# Shaping an antibody against a RovC-like DNA-binding domain

A histidine sits in a short loop between helices, flanked by charged and hydrophobic side chains. This site belongs to our target, the T6SS transcription factor RovC-like DNA-binding domain-containing protein from Alphaproteobacteria. The binder is an antibody Fv. Every structure and outcome here is a computational prediction, and none comes from an assay.

Target sequence: MTAQQRRRLKNMLRAVDGRMNHADYREIAEVIFGVERVAAEPWKTSALRDAVLDLVKDGFAMINGGYRKLLRHRRRN

Starting design: VH: EVKLEESGGGLVQPGGSMKLSCAASGFTLGNYPMNWVRQSPEKGLEWVAEIKSKYVNYAIYYAESVKERFTILRDDSKSSVYLQMNSLRAEDTGIYYCSRGGIDLKNFRPIGMGVWGAGTTVTVSS VL: DIQMTQSPTSLSASVGETVTITCRTSENVYDELTWYQQKQGKSPQVLVYNAKYLMDGVPSRFSGSGSGTQYSLKINSLQPEDFGTYYCQHSFDTPYTFGGGTKLEIK

In silico complex, binder last:
């Protein structure tokens, strides 16, 4: 796993943790990218907003994929 | 049972101060964003303030109309949220609700304000 | 601030009818839109969240739809307990503004 892949995995887990603790997308972006960088552009059209939406989506998909894999293994036994 | 119960409302003169309390039970308060919302016949429902969950170090947001006059507070050890209101104006009159924000943990979708108290009435009058 | 325009302001309907209430937003709220019901003398309660998801315990005759800047609440086969006031609210960004409400009255 590359350094860039590890960074993305870390950010996906931070995004999932934020949603599990009822954070909105802007707050997740501030935790991941920093308050200054998020404030540097309008939130509604920010590329950082799009990045967080993708991190949340991919993070939960990864968790759901792992859960379904575990369910398949349990049924074989 | 998840419950919110507001208290501390009443009659106050313009320029006066008042502190509202919201007692929470049935959930871990620090995990949730908490809000104050007020209602009047003239303005309908109006969001007033929010204090966020622990994930963002309890970040605070205010409606522009109350900024620098109102202070939202939480005390997780007492399972309570407060609204300190200073420099009160006639337009602050209304029913004040405490509400819990957050997401549905089954589908991770935002609920808006999923839990409301019964409200406490604030009347600002000469 | 995101403006919330709710229509109609009031509506008279009979038990058994189907009604639709609309909420227009001045900007995209990305489906972070909630419908509340408020009965007289009570606090609001969530009916539909994230535009189309029913809160647990809400009857299936309620449904939400829409996206972007236009959202609707539909109530099929009205029951006596459905009369009251309905509000939309976005939770996309602060301030979390509400619609002006729709009072649903018995005809």
């Amino acid at each position: 796993m590359t350094a860039q892949q590890r960074r993305r995995l870390k950010n996906m887990l931070r995004a999932v943790d934020g949603r599990m603790n009822h954070a909105d997308y802007r707050e997740i972006a501030e935790v991941i990218f920093g308050v200054e960088r998020v404030a540097a552009e309008p939130w509604k059209t920010s590329a950082l907003r799009d990045a967080v939406l993708d991190l949340v989506k991919d993070g939960f998909a990864m968790i759901n994929g792992g859960y379904r894999k575990l369910l398949r293994h349990r049924r074989r036994n | 049972e998840v419950k919110l119960e507001e208290s501390g409302g009443g009659l106050v003169q313009p320029g006066g101060s008042m502190k509202l309390s919201c007692a929470a039970s049935g959930f871990t308060l620090g995990n949730y964003p908490m809000n104050w919302v007020r209602q009047s016949p003239e303005k309908g429902l109006e969001w007033v303030a929010e204090i966020k969950s622990k994930y963002v170090n309890y970040a605070i947001y205010y409606a522009e109309s109350v900024k620098e006059r109102f202070t939202i507070l939480r005390d997780d050890s007492k399972s309570s949220v407060y609204l300190q209101m200073n420099s009160l104006r006639a337009e602050d009159t209304g029913i004040y609700y405490c509400s819990r924000g957050g997401i549905d943990l089954k589908n991770f979708r935002p609920i808006g304000m999923g839990v409301w108290g019964a409200g406490t009435t604030v009347t600002v009058s000469s | 601030d995101i403006q919330m325009t709710q229509s109609p302001t009031s509506l008279s309907a009979s038990v058994g009818e189907t009604v639709t209430i609309t909420c227009r937003t001045s900007e995209n709220v990305y489906d972070e839109l909630t419908w509340y019901q408020q009965k007289q003398g009570k606090s609001p309660q969530v009916l539909v969240y994230n535009a189309k998801y029913l809160m647990d315990g809400v009857p299936s005759r309620f449904s939400g739809s829409g996206s972007g800047t236009q959202y609707s609440l539909k109530i099929n086969s009205l029951q006596p307990e459905d009369f009251g006031t309905y509000y939309c609210q976005h939770s996309f960004d602060t301030p979390y503004t509400f619609g002006g409400g729709t009072k649903l009255e018995i005809k």

Numbering runs sequentially along each chain. Binder residues are marked heavy or light, and all others belong to the target. Each mutant is built on the running best and compared with it.

## Heavy K52G

If I introduce heavy K52G, does predicted binding go down? Yes, it drops.

Heavy Lys52, in CDR-H2, forms a salt bridge with the target's Glu27, which glycine cannot do. Losing that pair is a plausible cause, though the mutant cannot be placed on the target with confidence. The lysine stays.

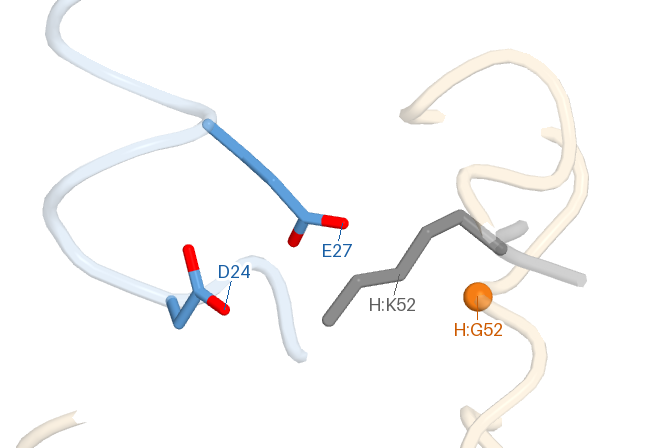
Heavy K52G near target Asp24 and Glu27, with the old side chain gray, the new one orange and target residues blue. The close-ups each come from a single predicted structure, whose polar contacts are dashed; the text follows the consensus of the predictions, so the two can differ.

## Heavy R109L

Does heavy R109L reduce predicted affinity for the target? No, it seems steady.

Neither arginine nor leucine holds a stable contact from this CDR-H3 position, which may be why removing the charge matters little here. The arginine is kept.

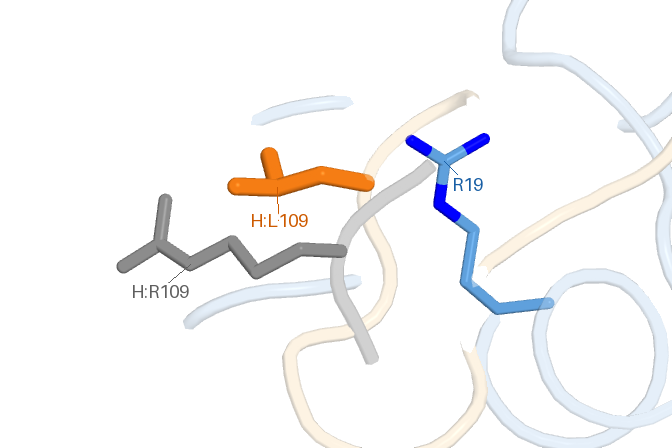
Heavy R109L near target Arg19.

## Light Y30H

Does modelled binding rise after light Y30H? Yes, it rises.

In CDR-L1, the tyrosine grazes Arg49, while the smaller histidine grazes Leu53. Such faint contacts do not explain the gain. This mutant becomes the running best.

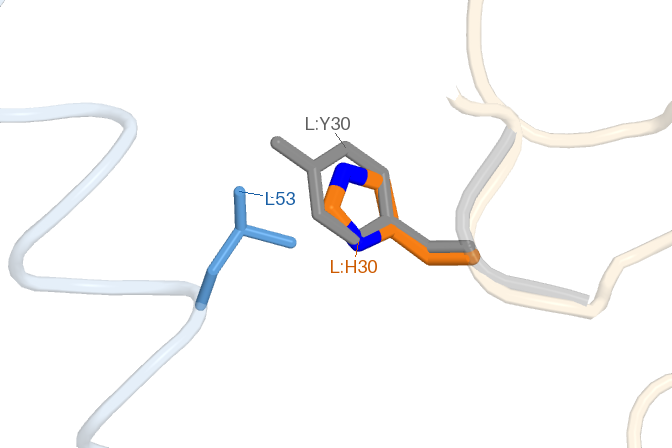
Light Y30H near target Leu53, with the old binder overlaid on the new pose.

## Light E32S

If I introduce light E32S, does computed binding go down? Yes, it drops.

Light Glu32, in CDR-L1, forms a salt bridge with Arg19 and both hydrogen-bonds to and packs against Tyr25. Serine, short and uncharged, keeps none of this. New packing of heavy Leu105 on Met20 apparently cannot compensate, and the glutamate stays.

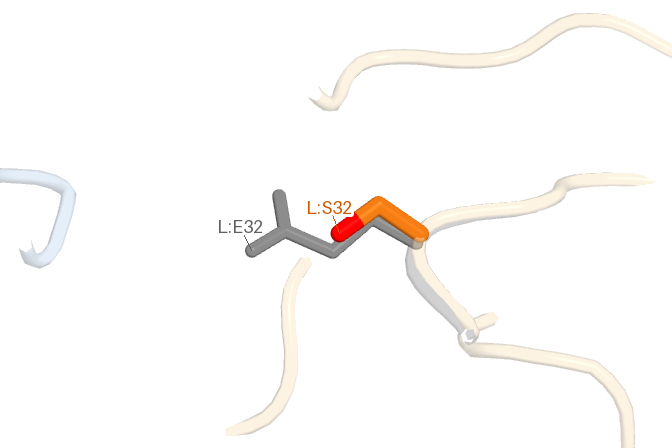
Light E32S, with the old binder overlaid on the new pose and no target residue close enough to draw.

## Heavy I103V + L105R

Does heavy I103V + L105R reduce predicted affinity? No, it seems to increase.

Both positions lie in CDR-H3. Heavy Ile103 packs against His22 and hydrogen-bonds to it through the backbone, whereas valine rests on the hydrophobic Met20. Heavy Leu105 brushes Met20 and His22, and its arginine replacement finds no lasting partner.

Nearby, heavy Gly102 gains a backbone hydrogen bond to His22, heavy Val56 meets Ala23 and heavy Phe108 reaches Ile63, while heavy Tyr32 leaves His22. The loop may be better seated, but neither mutation can be credited alone. Both are carried forward.

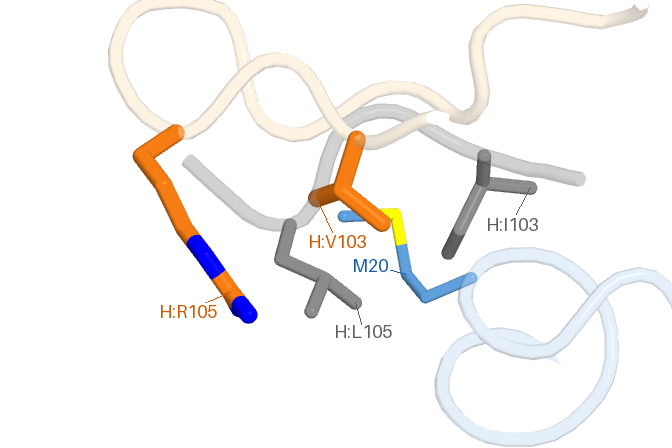
Heavy I103V + L105R near target Met20, with the old binder overlaid on the new pose.

## Light F92L

Does modelled binding rise after light F92L? Yes, it rises.

In CDR-L3, phenylalanine lies against Tyr25, Arg49 and Leu53, while leucine keeps only Tyr25. Lost contacts do not explain a gain, though a smaller nonpolar side chain may fit more comfortably. Leucine joins the running best.

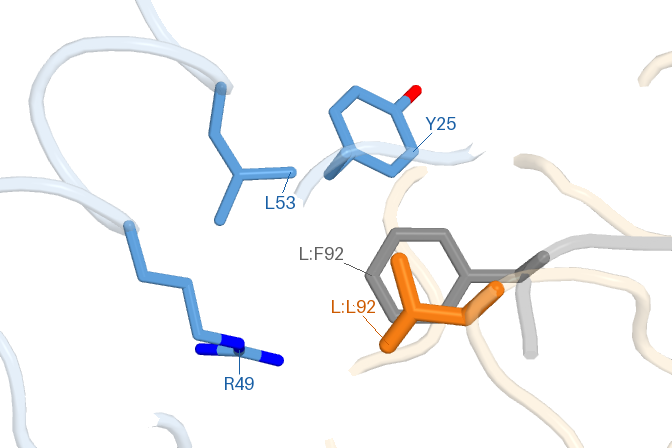
Light F92L near target Tyr25, Arg49 and Leu53.

## Heavy N31D

If I introduce heavy N31D, does predicted binding go down? No, it holds steady.

Neither side chain engages the target consistently from this CDR-H1 position, so the added charge seems to have little to act on. The asparagine remains.

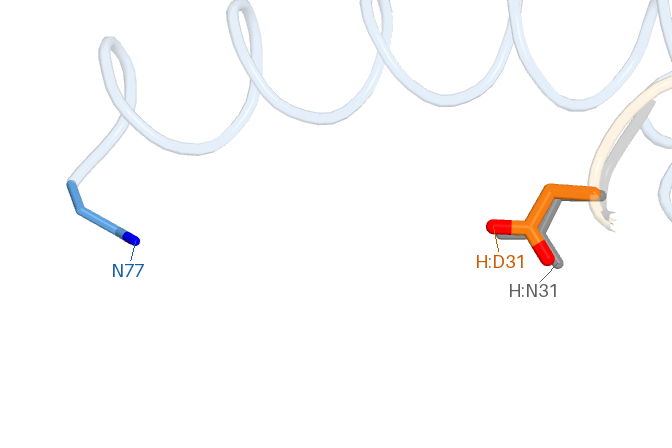
Heavy N31D near target Asn77.

## Heavy R105A + R109N

Does heavy R105A + R109N reduce computed affinity? Yes, it seems to decrease sharply.

Heavy position 105 has no stable contact before or after. Heavy Arg109 by now packs against Phe60, but asparagine only skims Arg19.

The pose also shifts. Heavy Lys52 trades a hydrogen bond to the His22 backbone for a salt bridge with Asp24, and heavy Tyr55 switches its hydrogen bond from Asp17 to the Arg14 backbone. Heavy Val56 leaves Ala23, and heavy Tyr32 returns to His22. Lost packing or altered loop charge could be responsible, and the two mutations cannot be separated. Both arginines stay.

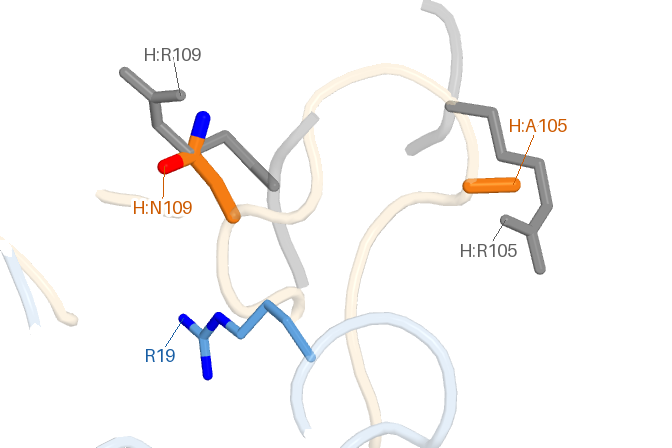
Heavy R105A + R109N near target Arg19, with the old binder overlaid on the new pose.

## Heavy N107D

Does modelled binding rise after heavy N107D? No, it falls steeply.

Heavy Asn107, in CDR-H3, lightly touches Asn64 and Arg68. Aspartate might be expected to pair with that arginine, yet it makes no lasting contact.

Heavy Val103 moves from Met20 to His22, taking over the backbone hydrogen bond from heavy Gly102, and heavy Arg109 loses Phe60. Light Asp93 gains a hydrogen bond to Trp43. The new charge may unsettle the loop's hydrophobic packing, and the mutation is dropped.

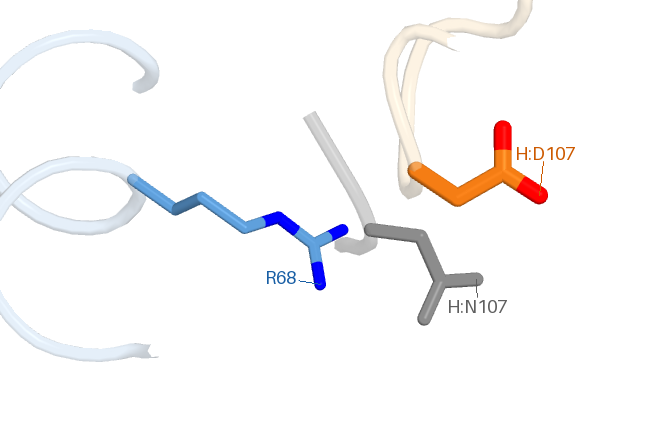
Heavy N107D near target Arg68.

## Heavy S53R + F108L

If I introduce heavy S53R + F108L, does predicted binding go down? Yes, it drops a long way.

In CDR-H2, serine grazes Asn21, while arginine packs against it and adds a hydrogen bond. In CDR-H3, phenylalanine covers Met20 and Ile63, while leucine covers Val16, Met20 and Phe60.

New hydrogen bonds link heavy Asn31 to His22, heavy Arg105 to the Met20 backbone and light Asp93 to Trp43. However, heavy Tyr55 loses Ala23, heavy Gly102 loses His22 and heavy Val103 loses Met20. The added contacts may come at the expense of a better fit, though either mutation could be the cause. Neither is kept.

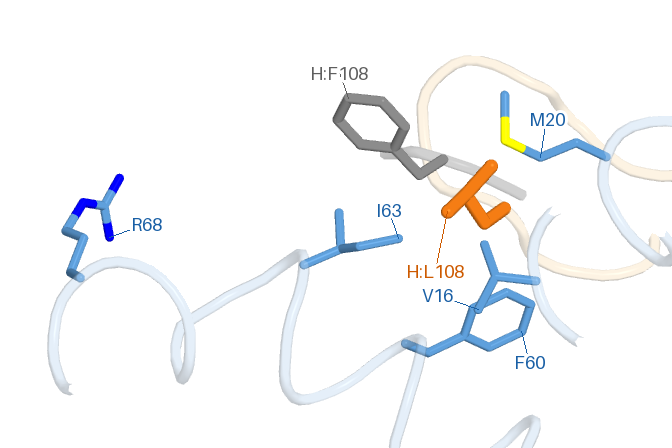
Heavy F108L near target Val16, Met20, Phe60, Ile63 and Arg68.

## Heavy S53G + F108V + G112S

Does heavy S53G + F108V + G112S reduce predicted affinity? No, it seems to increase.

Heavy Gly53 gives up the faint touch on Asn21, and heavy position 112, in CDR-H3, has no stable contact either way. Heavy Val108 retains Met20 and Ile63 and adds Phe60, while heavy Gly102 loses its hydrogen bond to His22.

Compact, branched valine plausibly suits this hydrophobic patch, but the other two mutations could contribute through loop shape. All three enter the running best.

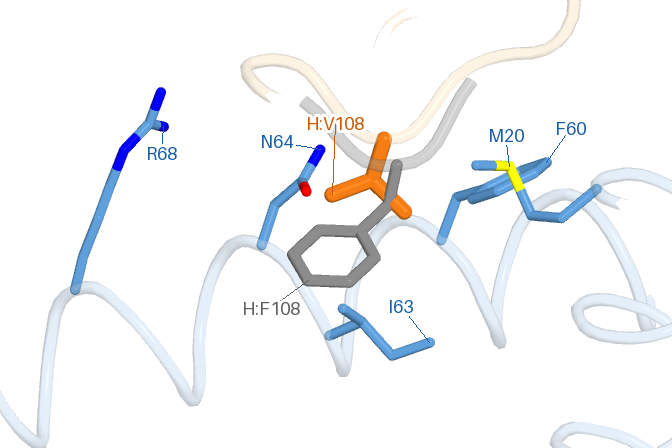
Heavy F108V near target Met20, Phe60, Ile63, Asn64 and Arg68.

## Light E27D + E32I

Does computed binding rise after light E27D + E32I? No, it falls.

Light Glu27, in CDR-L1, forms a salt bridge with Lys44 that the shorter aspartate fails to keep. Light Ile32 still packs against Tyr25 but loses the hydrogen bond to it and the salt bridge with Arg19. Both reach and charge probably matter, although their shares are unknown. The glutamates stay.

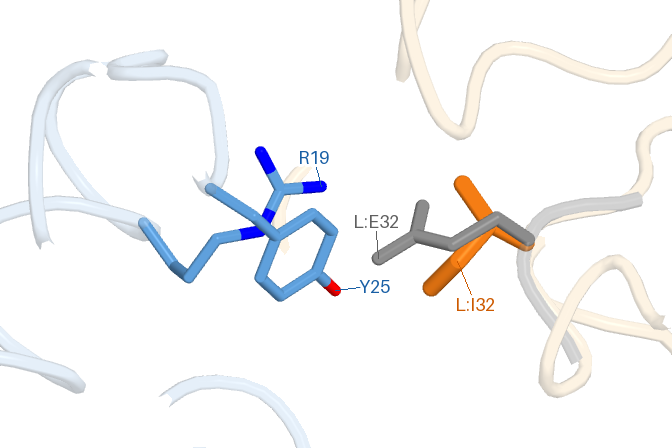
Light E32I near target Arg19 and Tyr25.

## Heavy G102Y + light L92I

If I introduce heavy G102Y + light L92I, does modelled binding go down? No, it holds steady.

In CDR-H3, tyrosine only skims His22, as glycine does. Light Ile92 rests on Tyr25 like the leucine it replaces, consistent with their similar chemistry. Light Asp93 adds a hydrogen bond to Trp43 and a salt bridge with Arg49, with no evident net benefit. The running best is unchanged.

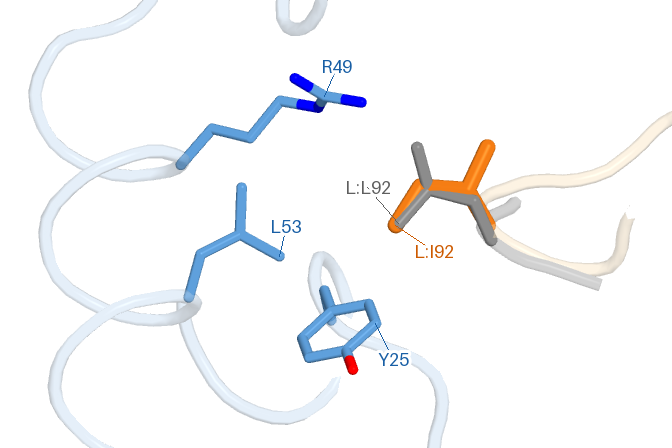
Light L92I near target Tyr25, Arg49 and Leu53.

## Heavy G101Q + V103F + N107Y

Does heavy G101Q + V103F + N107Y reduce predicted affinity? Yes, it seems to decrease.

All three mutations enlarge CDR-H3 side chains. Heavy Gln101 turns a glancing touch on His22 into packing and a hydrogen bond. Heavy Phe103 presses on Met20 and His22, which valine by now only brushes. Heavy Tyr107 grazes Phe60 instead of Asn64.

Heavy Tyr32 also regains His22, but heavy Val108 loses Phe60. The combined bulk may push the loop off its hydrophobic seat. None of the three is kept.

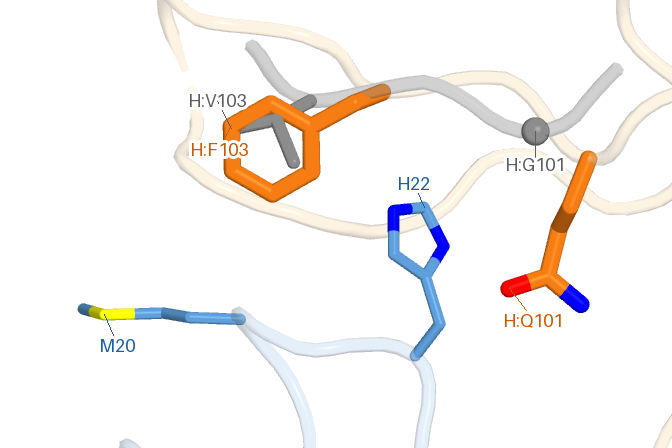
Heavy G101Q + V103F near target Met20 and His22.

## Light L92R

Does computed binding rise after light L92R? No, it falls.

Arginine preserves the packing on Tyr25 but brings a positive charge close to Arg49. Light Glu27 loses its salt bridge with Lys44, while heavy Gly102 recovers its hydrogen bond to His22. Charge repulsion is a likely cause, and the leucine stays.

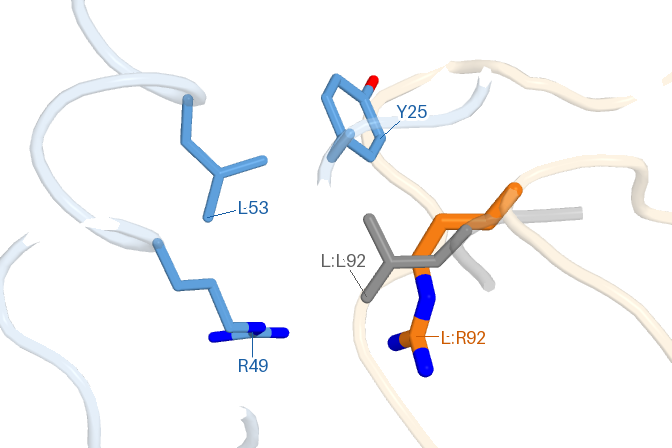
Light L92R near target Tyr25, Arg49 and Leu53.

## The resulting design

The best design overall carries heavy S53G + I103V + L105R + F108V + G112S and light Y30H + F92L. It is predicted to bind far better than the start, with a confidently modelled interface.

Final design: VH: EVKLEESGGGLVQPGGSMKLSCAASGFTLGNYPMNWVRQSPEKGLEWVAEIKGKYVNYAIYYAESVKERFTILRDDSKSSVYLQMNSLRAEDTGIYYCSRGGVDRKNVRPISMGVWGAGTTVTVSS VL: DIQMTQSPTSLSASVGETVTITCRTSENVHDELTWYQQKQGKSPQVLVYNAKYLMDGVPSRFSGSGSGTQYSLKINSLQPEDFGTYYCQHSLDTPYTFGGGTKLEIK

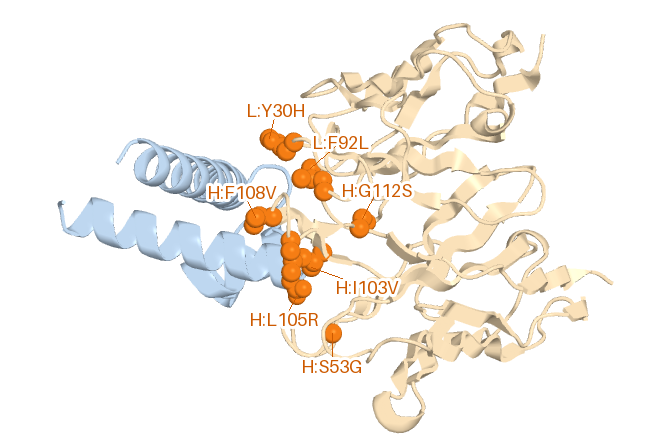
The whole final complex, with the target pale blue, the binder pale orange and side chains that differ from the start as orange spheres.

## What this target wants

The predictions favor complementary charges with enough reach. Light Glu32 pairs with Arg19 and hydrogen-bonds to Tyr25, light Glu27 and light Asp93 pair with Lys44, and heavy Lys52 pairs with the target's Glu27 while bonding to the His22 backbone.

They also favor modestly sized side chains on the hydrophobic surfaces. Heavy Val108 sits against Met20, Phe60 and Ile63, with heavy Arg109 also on Phe60. Light Leu92 rests on Tyr25, where isoleucine seems tolerated, and light His30 rests on Leu53.

The remaining contacts are modelled but untested by mutation. Heavy Pro33 packs on His22, heavy Pro110 on Arg19 and heavy Val56 on Ala23, while heavy Tyr55 and the framework's heavy Tyr61 hydrogen-bond to the target's Asp17 and Glu27, respectively.

The predictions argue against shortening or neutralizing the salt-bridge partners, placing a positive charge at light position 92 or putting aspartate at heavy position 107. They also disfavor removing heavy Arg105 and heavy Arg109 together, or enlarging several CDR-H3 side chains at once. On this target, added contacts alone are a poor guide to predicted binding.